# Designing a minibinder against a sporulation amidase

The target was a sporulation-specific N-acetylmuramoyl-L-alanine amidase from Bacillales, a member of an enzyme family that cleaves bacterial cell wall peptidoglycan.

Target sequence: MKKIMLDAGHGPATPGKRTPDGTLLEFAFNASVSAYAEKLLRAEGITVMKAHESGRDVPLAERVRKANSWGADAYISIHANAFGTGWNEANGIETYIYPRAQRQSELLAGHVQAALVSATGRKNRGVKRANFAVVRDTRMPAVLLECGFMTNRTEAGLLKNDRYRRQCASAIAFAVVNWYYGKGQ

Starting binder, 92 residues: MSEEQKKRFKLFFKLFKIFVSASKSFLKFFKKNGGKNGKLTKEDANSFFLLLFNFFELVLEFSEDDEEIWIFFFVIMRRFYQFFLYKLRREQ

A model of the two together, with the target as the first chain:
Amino acid sequence: MKKIMLDAGHGPATPGKRTPDGTLLEFAFNASVSAYAEKLLRAEGITVMKAHESGRDVPLAERVRKANSWGADAYISIHANAFGTGWNEANGIETYIYPRAQRQSELLAGHVQAALVSATGRKNRGVKRANFAVVRDTRMPAVLLECGFMTNRTEAGLLKNDRYRRQCASAIAFAVVNWYYGKGQ
Amino acid sequence: MSEEQKKRFKLFFKLFKIFVSASKSFLKFFKKNGGKNGKLTKEDANSFFLLLFNFFELVLEFSEDDEEIWIFFFVIMRRFYQFFLYKLRREQ
């Protein structure tokens, strides 16, 4: 059984970052992309569980415990980025893994980063390393995706756009499934 | 399924068959003309990857709000990509 944990970063009451004009809250993007990715993954015969909930904020420790107890084969955290609080030129897509990430996290991150950049045409900021709880404390391959900057005028428009959200979801699902079938070769 | 949806499925399936045929022709051409060592380069893989995502974009645009069409062709295209890579690796 193929098990993927999807994690829309933040939650309904603590929505994360926002566009400088307040017209988009990060969780709205994260949850939308997660919902689309879930449909695509399930259509590929993958069992999906969500770390987040639409009705309450789920603490990071609880998300990690849920994934570890369920025995997910991979953990995908979906986010949108920001630099400061006002409009600026920071832009592009990046994927984070734990500094001492296992090899399968590195491979998964490579797959997702390449697919996101190819699908969206956004600047490739590469795979980076950071000490985020959901990639540190999970026991399976884990990545955290930053799908564009909410503080960039062009990318803020994309992050609100349903087609962009579906592009991100298609790239994520495509990469995850192809990574899974390439695992152990 | 509505008559309009059936017509869109038929159109997309025809376009998918054309894409498959073009991909097979590319593979055949690569085997015949790439025969210096016959190996898939990073540039070849990237070019095919971009072609695939351009087709995903076409499907996304034509499917509009019809999730059934979008999901159906996503699965077919992803499985074709996996098969295409498998065939390319066996040719090395």

The site was largely helical. Target A114, A115, S118, A119 and F174 formed a mostly nonpolar surface, with L40 nearby and charged K39, E44, R163 and R166 around it. The binder presented its second and third helices to this site.

All structures and binding effects here were model predictions, and experiments might show otherwise. Each round edited the incumbent, the best design so far. Edited positions belong to the binder, and the residues they touch belong to the target.

## Round 1: W70→M and R90→K

W70, in helix 3, lay against target Y36, L40 and R166 and hydrogen-bonded to S170. R90 had no steady partner. With both edits in the binder, predicted affinity held, and the incumbent stayed. M70 retained only L40 and R166, suggesting that the tryptophan's hydrogen bond was dispensable.

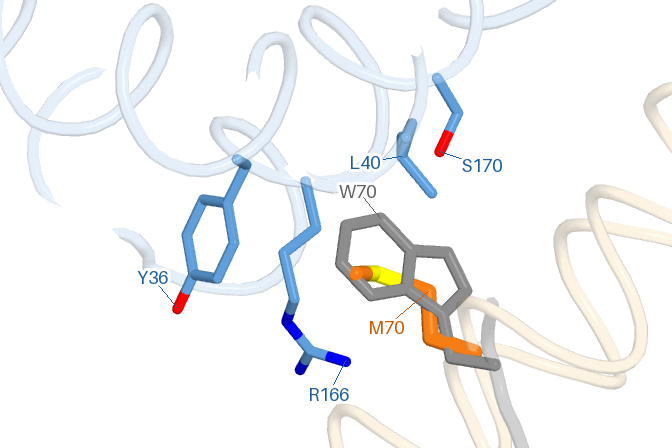
W70→M, with the old side chain gray, the new one orange, and target Y36, L40, R166 and S170 blue. Dashes in these pictures mark polar contacts in a single prediction; some don't hold up in repeat predictions, and the text doesn't count them.

## Round 2: E61→K and L85→Q

E61, in helix 2, touched target R163, while L85, in helix 3, had no lasting contact. This variant's computed binding was stronger than the incumbent's, and both edits were carried forward. K61 still touched R163 and Q85 gained no partner, so the contacts did not explain the gain.

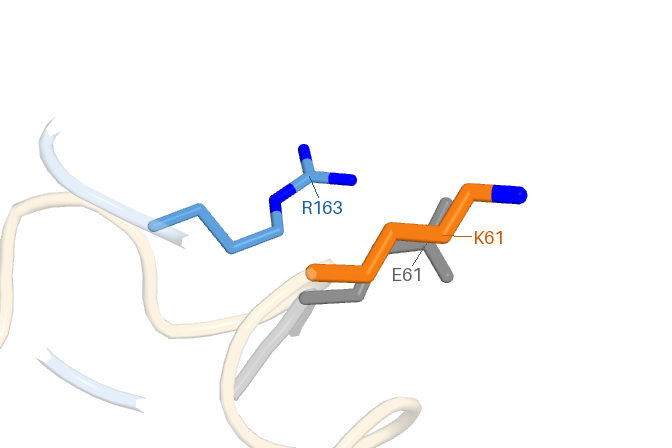
E61→K beside target R163.

## Round 3: R78→Y

R78, in helix 3, packed against target E44, F174 and V177, with a salt bridge to E44 and a hydrogen bond to N178. The change hurt predicted binding badly and was discarded. Y78 kept F174 and V177 and hydrogen-bonded to the V177 backbone, but lost E44 and N178. A neutral ring probably could not replace arginine's charged, hydrogen-bonding tip.

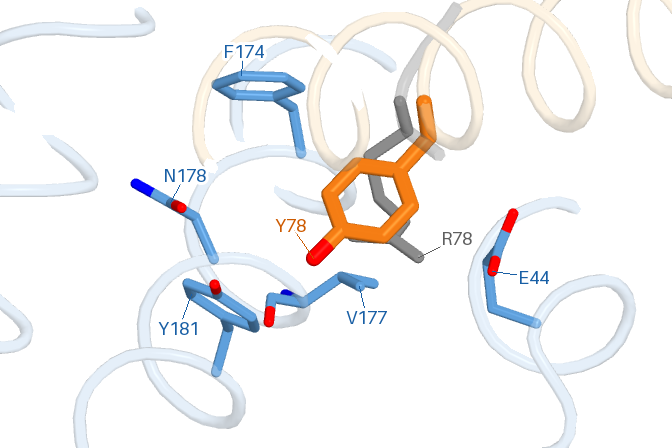
R78→Y with target E44, F174, V177, N178 and Y181.

## Round 4: L60→Y and I71→F

L60, in helix 2, nestled against target R163, R166 and Q167, and I71, in helix 3, met L40. With these substitutions, predicted affinity fell sharply, and neither was kept. Y60 added a hydrogen bond to the R166 backbone and F71 spread onto K39 and A43, but binder F49 lost target A114, A115 and S118. The larger rings may have unseated the interface's far end.

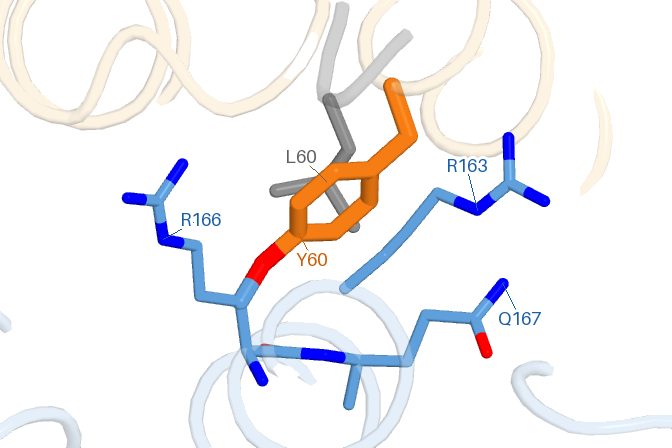
L60→Y with target R163, R166 and Q167.

## Round 5: W70→M and V75→K

W70 still bridged target Y36, L40, R166 and S170, and V75, in helix 3, touched A43 and E44. The variant's modelled binding was weaker than the incumbent's, so it was dropped. M70 touched only L40, and K75 only A43, forming no salt bridge with E44. Since methionine was tolerated in round 1, lysine was the likelier cause.

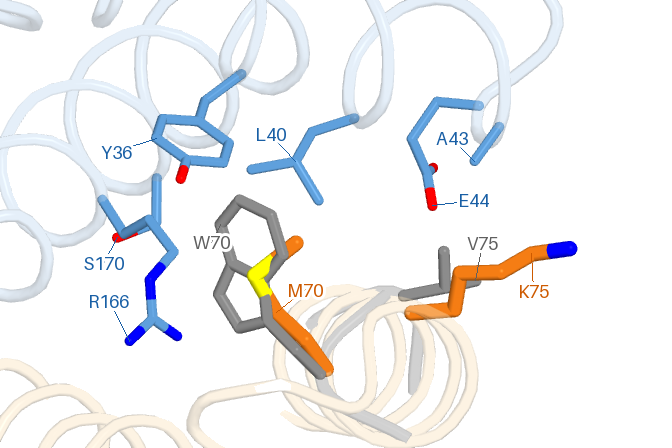
W70→M and V75→K with target Y36, L40, A43, E44, R166 and S170.

## Round 6: V75→I and Y81→M

V75 rested on target A43 and E44, and Y81, further along helix 3, on F174 and N178. The pair was about neutral for predicted binding and was not adopted. I75 kept A43 and M81 kept F174, so hydrophobic substitutes seemed adequate, even though binder F49 again lost contacts.

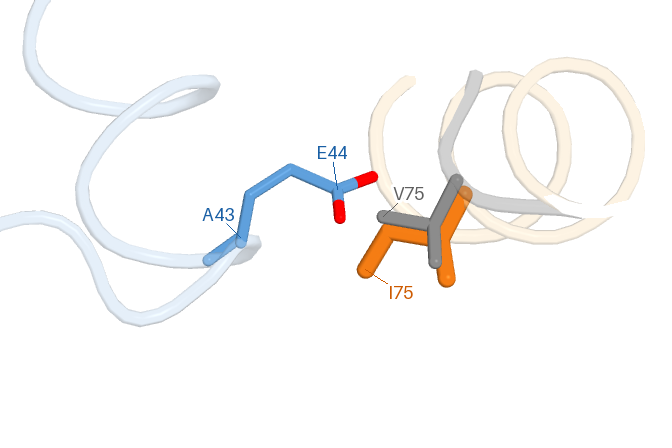
V75→I with target A43 and E44.

## Round 7: F56→P and F74→Y

F56, in helix 2, touched target F174. F74, in helix 3, covered L40, E44, S170, A173 and F174. Once both were replaced, computed affinity fell, and the incumbent stood. P56 only grazed A119 and S170, while Y74 gave up E44 and A173 and hydrogen-bonded to the F174 backbone. Either lost aromatic packing or an awkward hydroxyl could have been responsible.

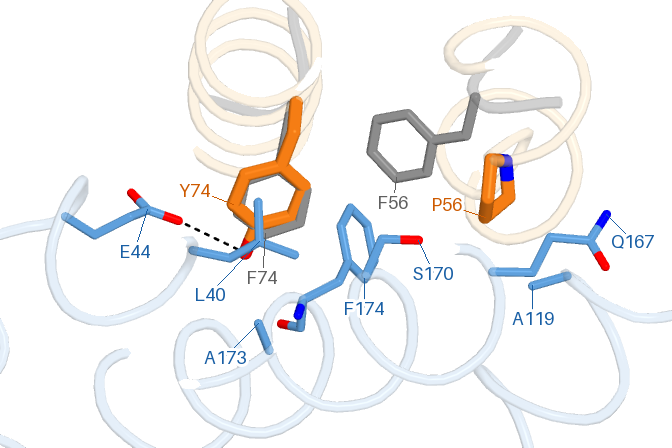
F74→Y and F56→P with target L40, E44, A119, Q167, S170, A173 and F174.

## Round 8: F56→L and I71→Y

F56 leaned on target F174, and I71 on L40. This variant was predicted to bind far more weakly than the incumbent and was set aside. L56 merely brushed S170, and Y71 left L40 for K39 and A43. As in round 4, a ring at 71 accompanied a large loss, hinting at limited room, though neither round isolated it.

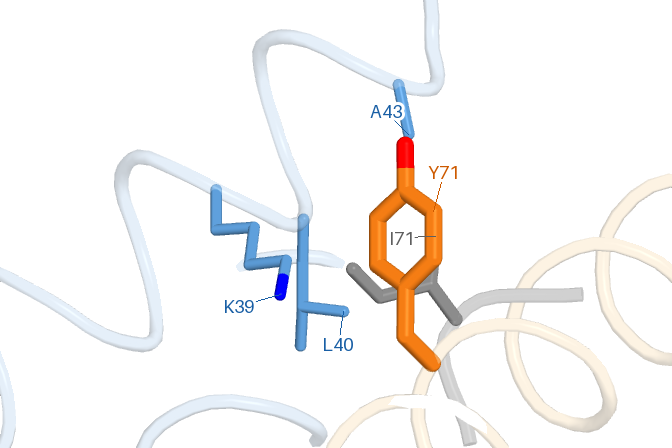
I71→Y with target K39, L40 and A43.

## Round 9: L60→Y and W70→M

L60 and W70 both touched target R166, with L60 also meeting R163 and Q167, and W70 meeting Y36, L40 and S170. The changes hurt modelled binding and were dropped. Y60 hydrogen-bonded to D162 but left Q167, and M70 retained only R166. Together with round 4, this suggested that tyrosine fitted position 60 poorly despite its hydrogen bonds.

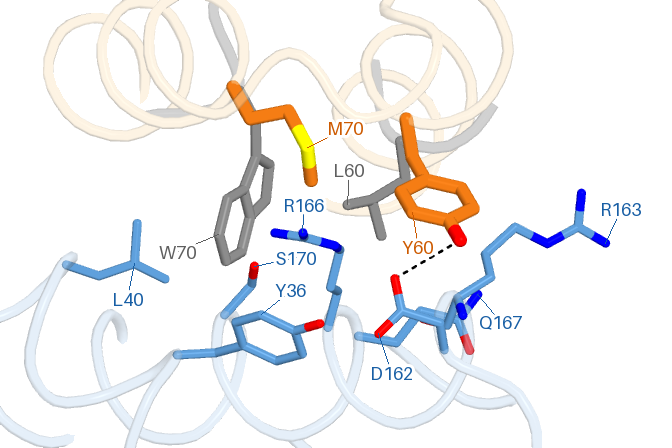
L60→Y and W70→M with target Y36, L40, D162, R163, R166, Q167 and S170.

## Round 10: F62→E and W70→M

F62, in helix 2, had no steady partner, while W70 had its usual contacts with target Y36, L40, R166 and S170. With these edits, predicted affinity rose, and the variant became the incumbent. M70 touched only R166, against which binder E67 now also packed. E62 made no steady contact, but its charge may have suited the nearby target arginines. Neither edit was tested alone.

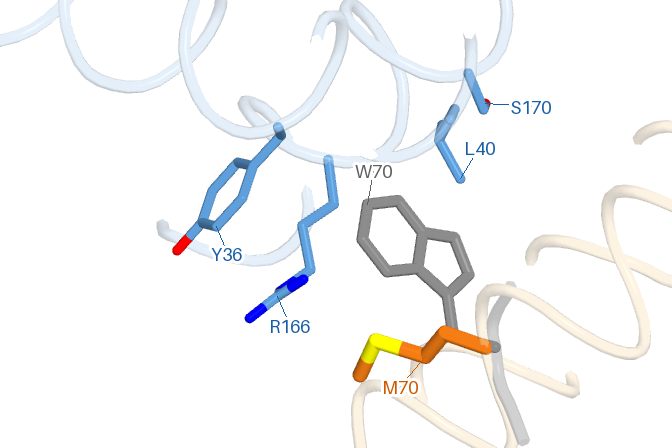
W70→M with target Y36, L40, R166 and S170.

## Round 11: L60→I and R78→D

L60 lay against target R163, R166 and Q167, while R78 engaged E44, F174, V177 and N178. The variant's computed binding was weaker than the incumbent's, and it was discarded. I60 preserved leucine's contacts, but D78 put a negative charge beside E44 and lost F174 and N178. Losing arginine was the likelier problem, consistent with round 3.

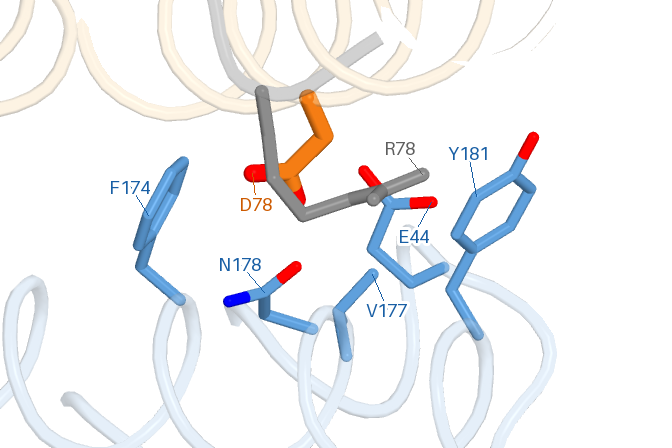
R78→D with target E44, F174, V177, N178 and Y181.

## Round 12: L60→A and K61→S

Both residues touched target R163, and L60 also reached R166 and Q167. Shortening them hurt predicted binding severely, so neither edit survived. A60 had no steady contact, S61 scarcely reached R163, and binder E67 lost its salt bridge to R166. Arginine's long stem offers a packing surface, which these small side chains probably left uncovered.

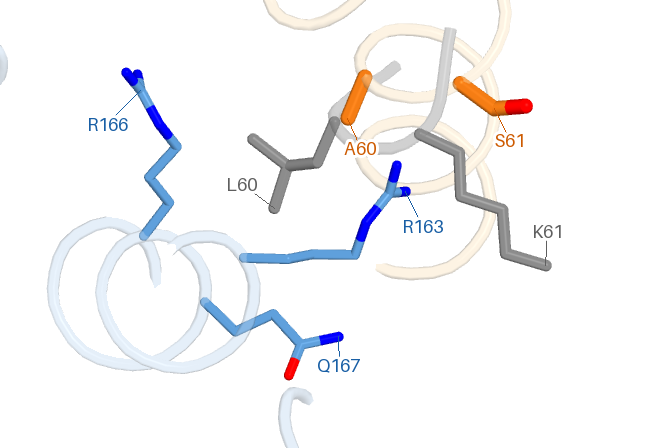
L60→A and K61→S with target R163, R166 and Q167.

## Round 13: F53→Q

F53, in helix 2, sat among target A115, S118, A119, A171 and F174. With glutamine there, predicted affinity fell, and phenylalanine stayed. Q53 only skimmed S118, A119 and F174. A flexible polar side chain was presumably a poor filler for this mostly nonpolar patch.

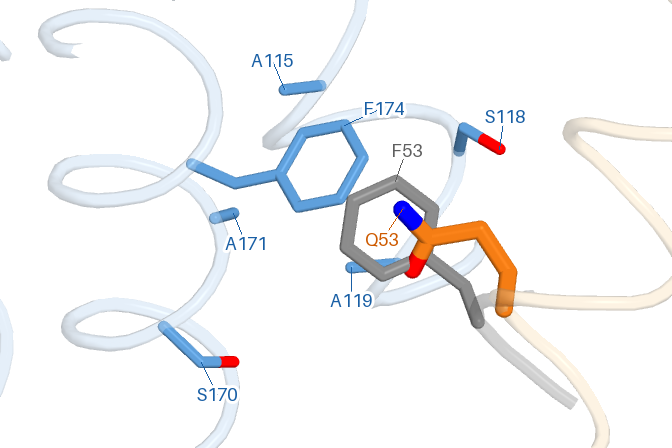
F53→Q with target A115, S118, A119, S170, A171 and F174.

## Round 14: L52→P

L52, in helix 2, touched target F174. The proline variant's modelled binding was stronger than the incumbent's, and it took over. P52 kept that contact. Binder F56 regained F174, while F49 traded F174 for A114. Proline usually disrupts helices, but here it may have adjusted the helix in a way that improved the fit.

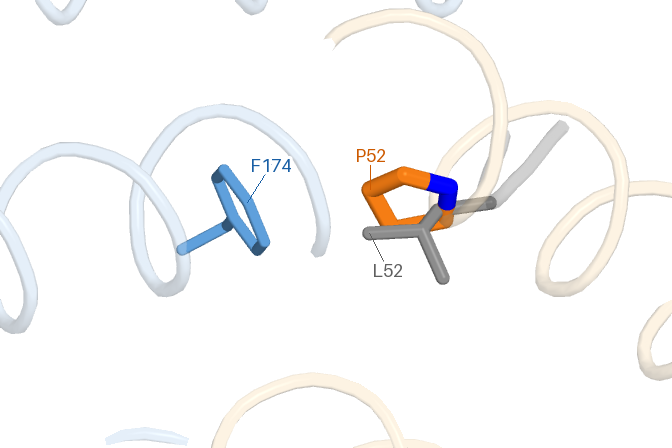
L52→P beside target F174.

## Round 15: E57→V and E64→A

E57, in helix 2, only grazed target Q167, and E64, in the following loop, had no steady partner. The changes greatly hurt predicted binding and were rejected. The binder shifted: V57 met S118, A119 and F174, and A64 met R163, Q167 and R166, while binder F49 lost A114, A115 and S118. The new contacts apparently did not compensate for the displacement.

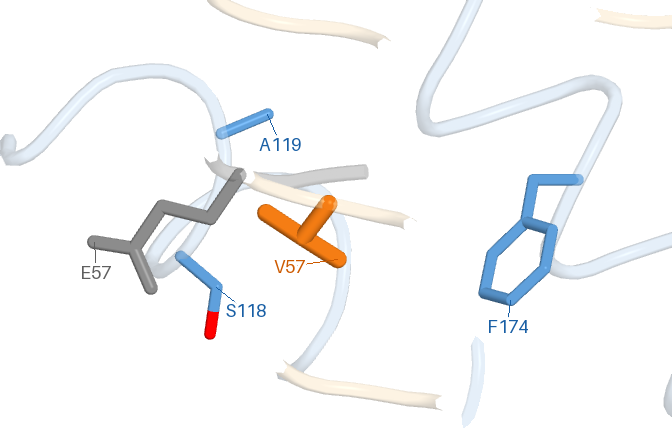
E57→V with target S118, A119 and F174, the old binder laid onto the new pose.

## Round 16: F53→Q

In the incumbent now carrying P52, F53 still contacted target A115, S118, A119, A171 and F174. With glutamine substituted, computed affinity fell steeply, and the edit was dropped. Q53 just brushed S118, and binder F49 lost A114, A115 and S118, suggesting that F53 also helped seat its neighbor.

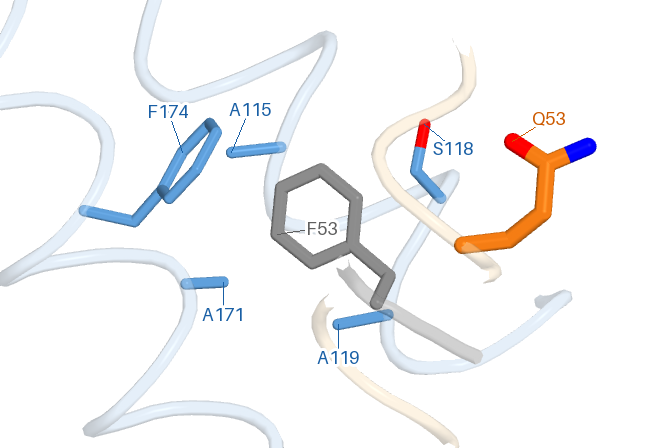
F53→Q with target A115, S118, A119, A171 and F174.

## Round 17: E64→A and M77→A

Neither loop residue E64 nor M77, in helix 3, touched the target steadily. The variant's predicted binding was weaker than the incumbent's, and it was not kept. The alanines made no steady contacts either, leaving the loss unexplained at the interface. Altered charge or internal packing may have mattered.

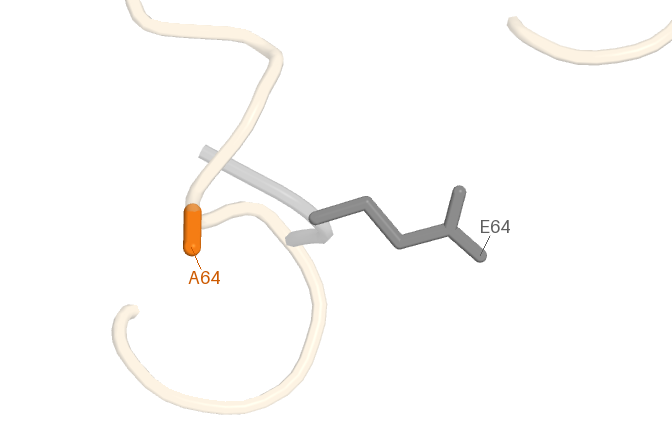
E64→A, with no target residue close enough to draw.

## Round 18: F53→Q and E64→A

F53 occupied the patch between target A115 and F174, while E64 had no lasting partner. Together the changes hurt modelled binding badly, and the incumbent remained. A64 made a backbone hydrogen bond to R166, but Q53 had no steady contact and binder F49 again came loose. Round 16 suggested that losing F53 was enough to account for this.

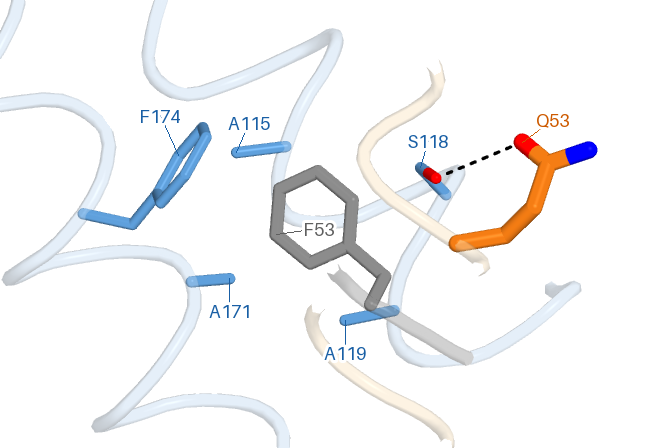
F53→Q with target A115, S118, A119, A171 and F174.

## The final design

The best design came from round 14 and carried L52→P, E61→K, F62→E, W70→M and L85→Q. It was predicted to bind far better than the start, with a confidently modelled interface.

Final sequence: MSEEQKKRFKLFFKLFKIFVSASKSFLKFFKKNGGKNGKLTKEDANSFFLLPFNFFELVLKESEDDEEIMIFFFVIMRRFYQFFQYKLRREQ

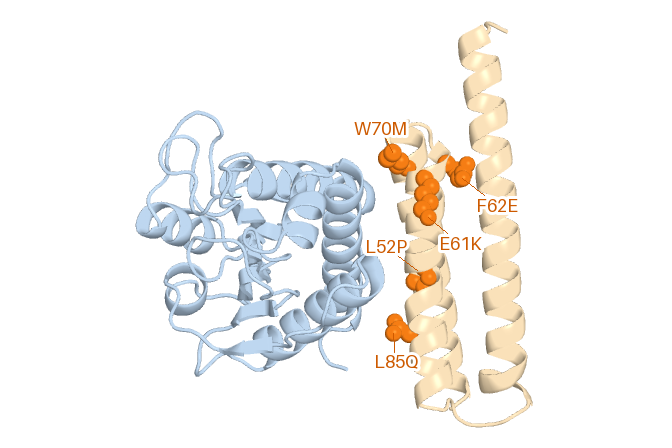
The final complex, with the target pale blue, the binder pale orange, and side chains that differ from the start as orange spheres.

## What this target wants

The predictions favored a hydrophobic center around target F174. Binder F53 had the clearest support, with F49, F56 and F74 packing around it, and proline at 52 improved on leucine. At the edge, they favored arginine at binder position 78, pairing with target E44 and hydrogen-bonding to N178.

Paired edits gave less certain guidance. They favored a medium aliphatic side chain at binder position 60 against the target arginines, and compact hydrophobic residues at 71 and 75 against target L40 and A43. Methionine sufficed at 70.

The predictions argued against glutamine at 53 and against replacing R78. More tentatively, they disfavored tyrosine or alanine at 60, rings at 71, lysine at 75, and removing F56 or E64. New hydrogen bonds often accompanied weaker predicted binding, so preserving the existing packing appeared to matter more.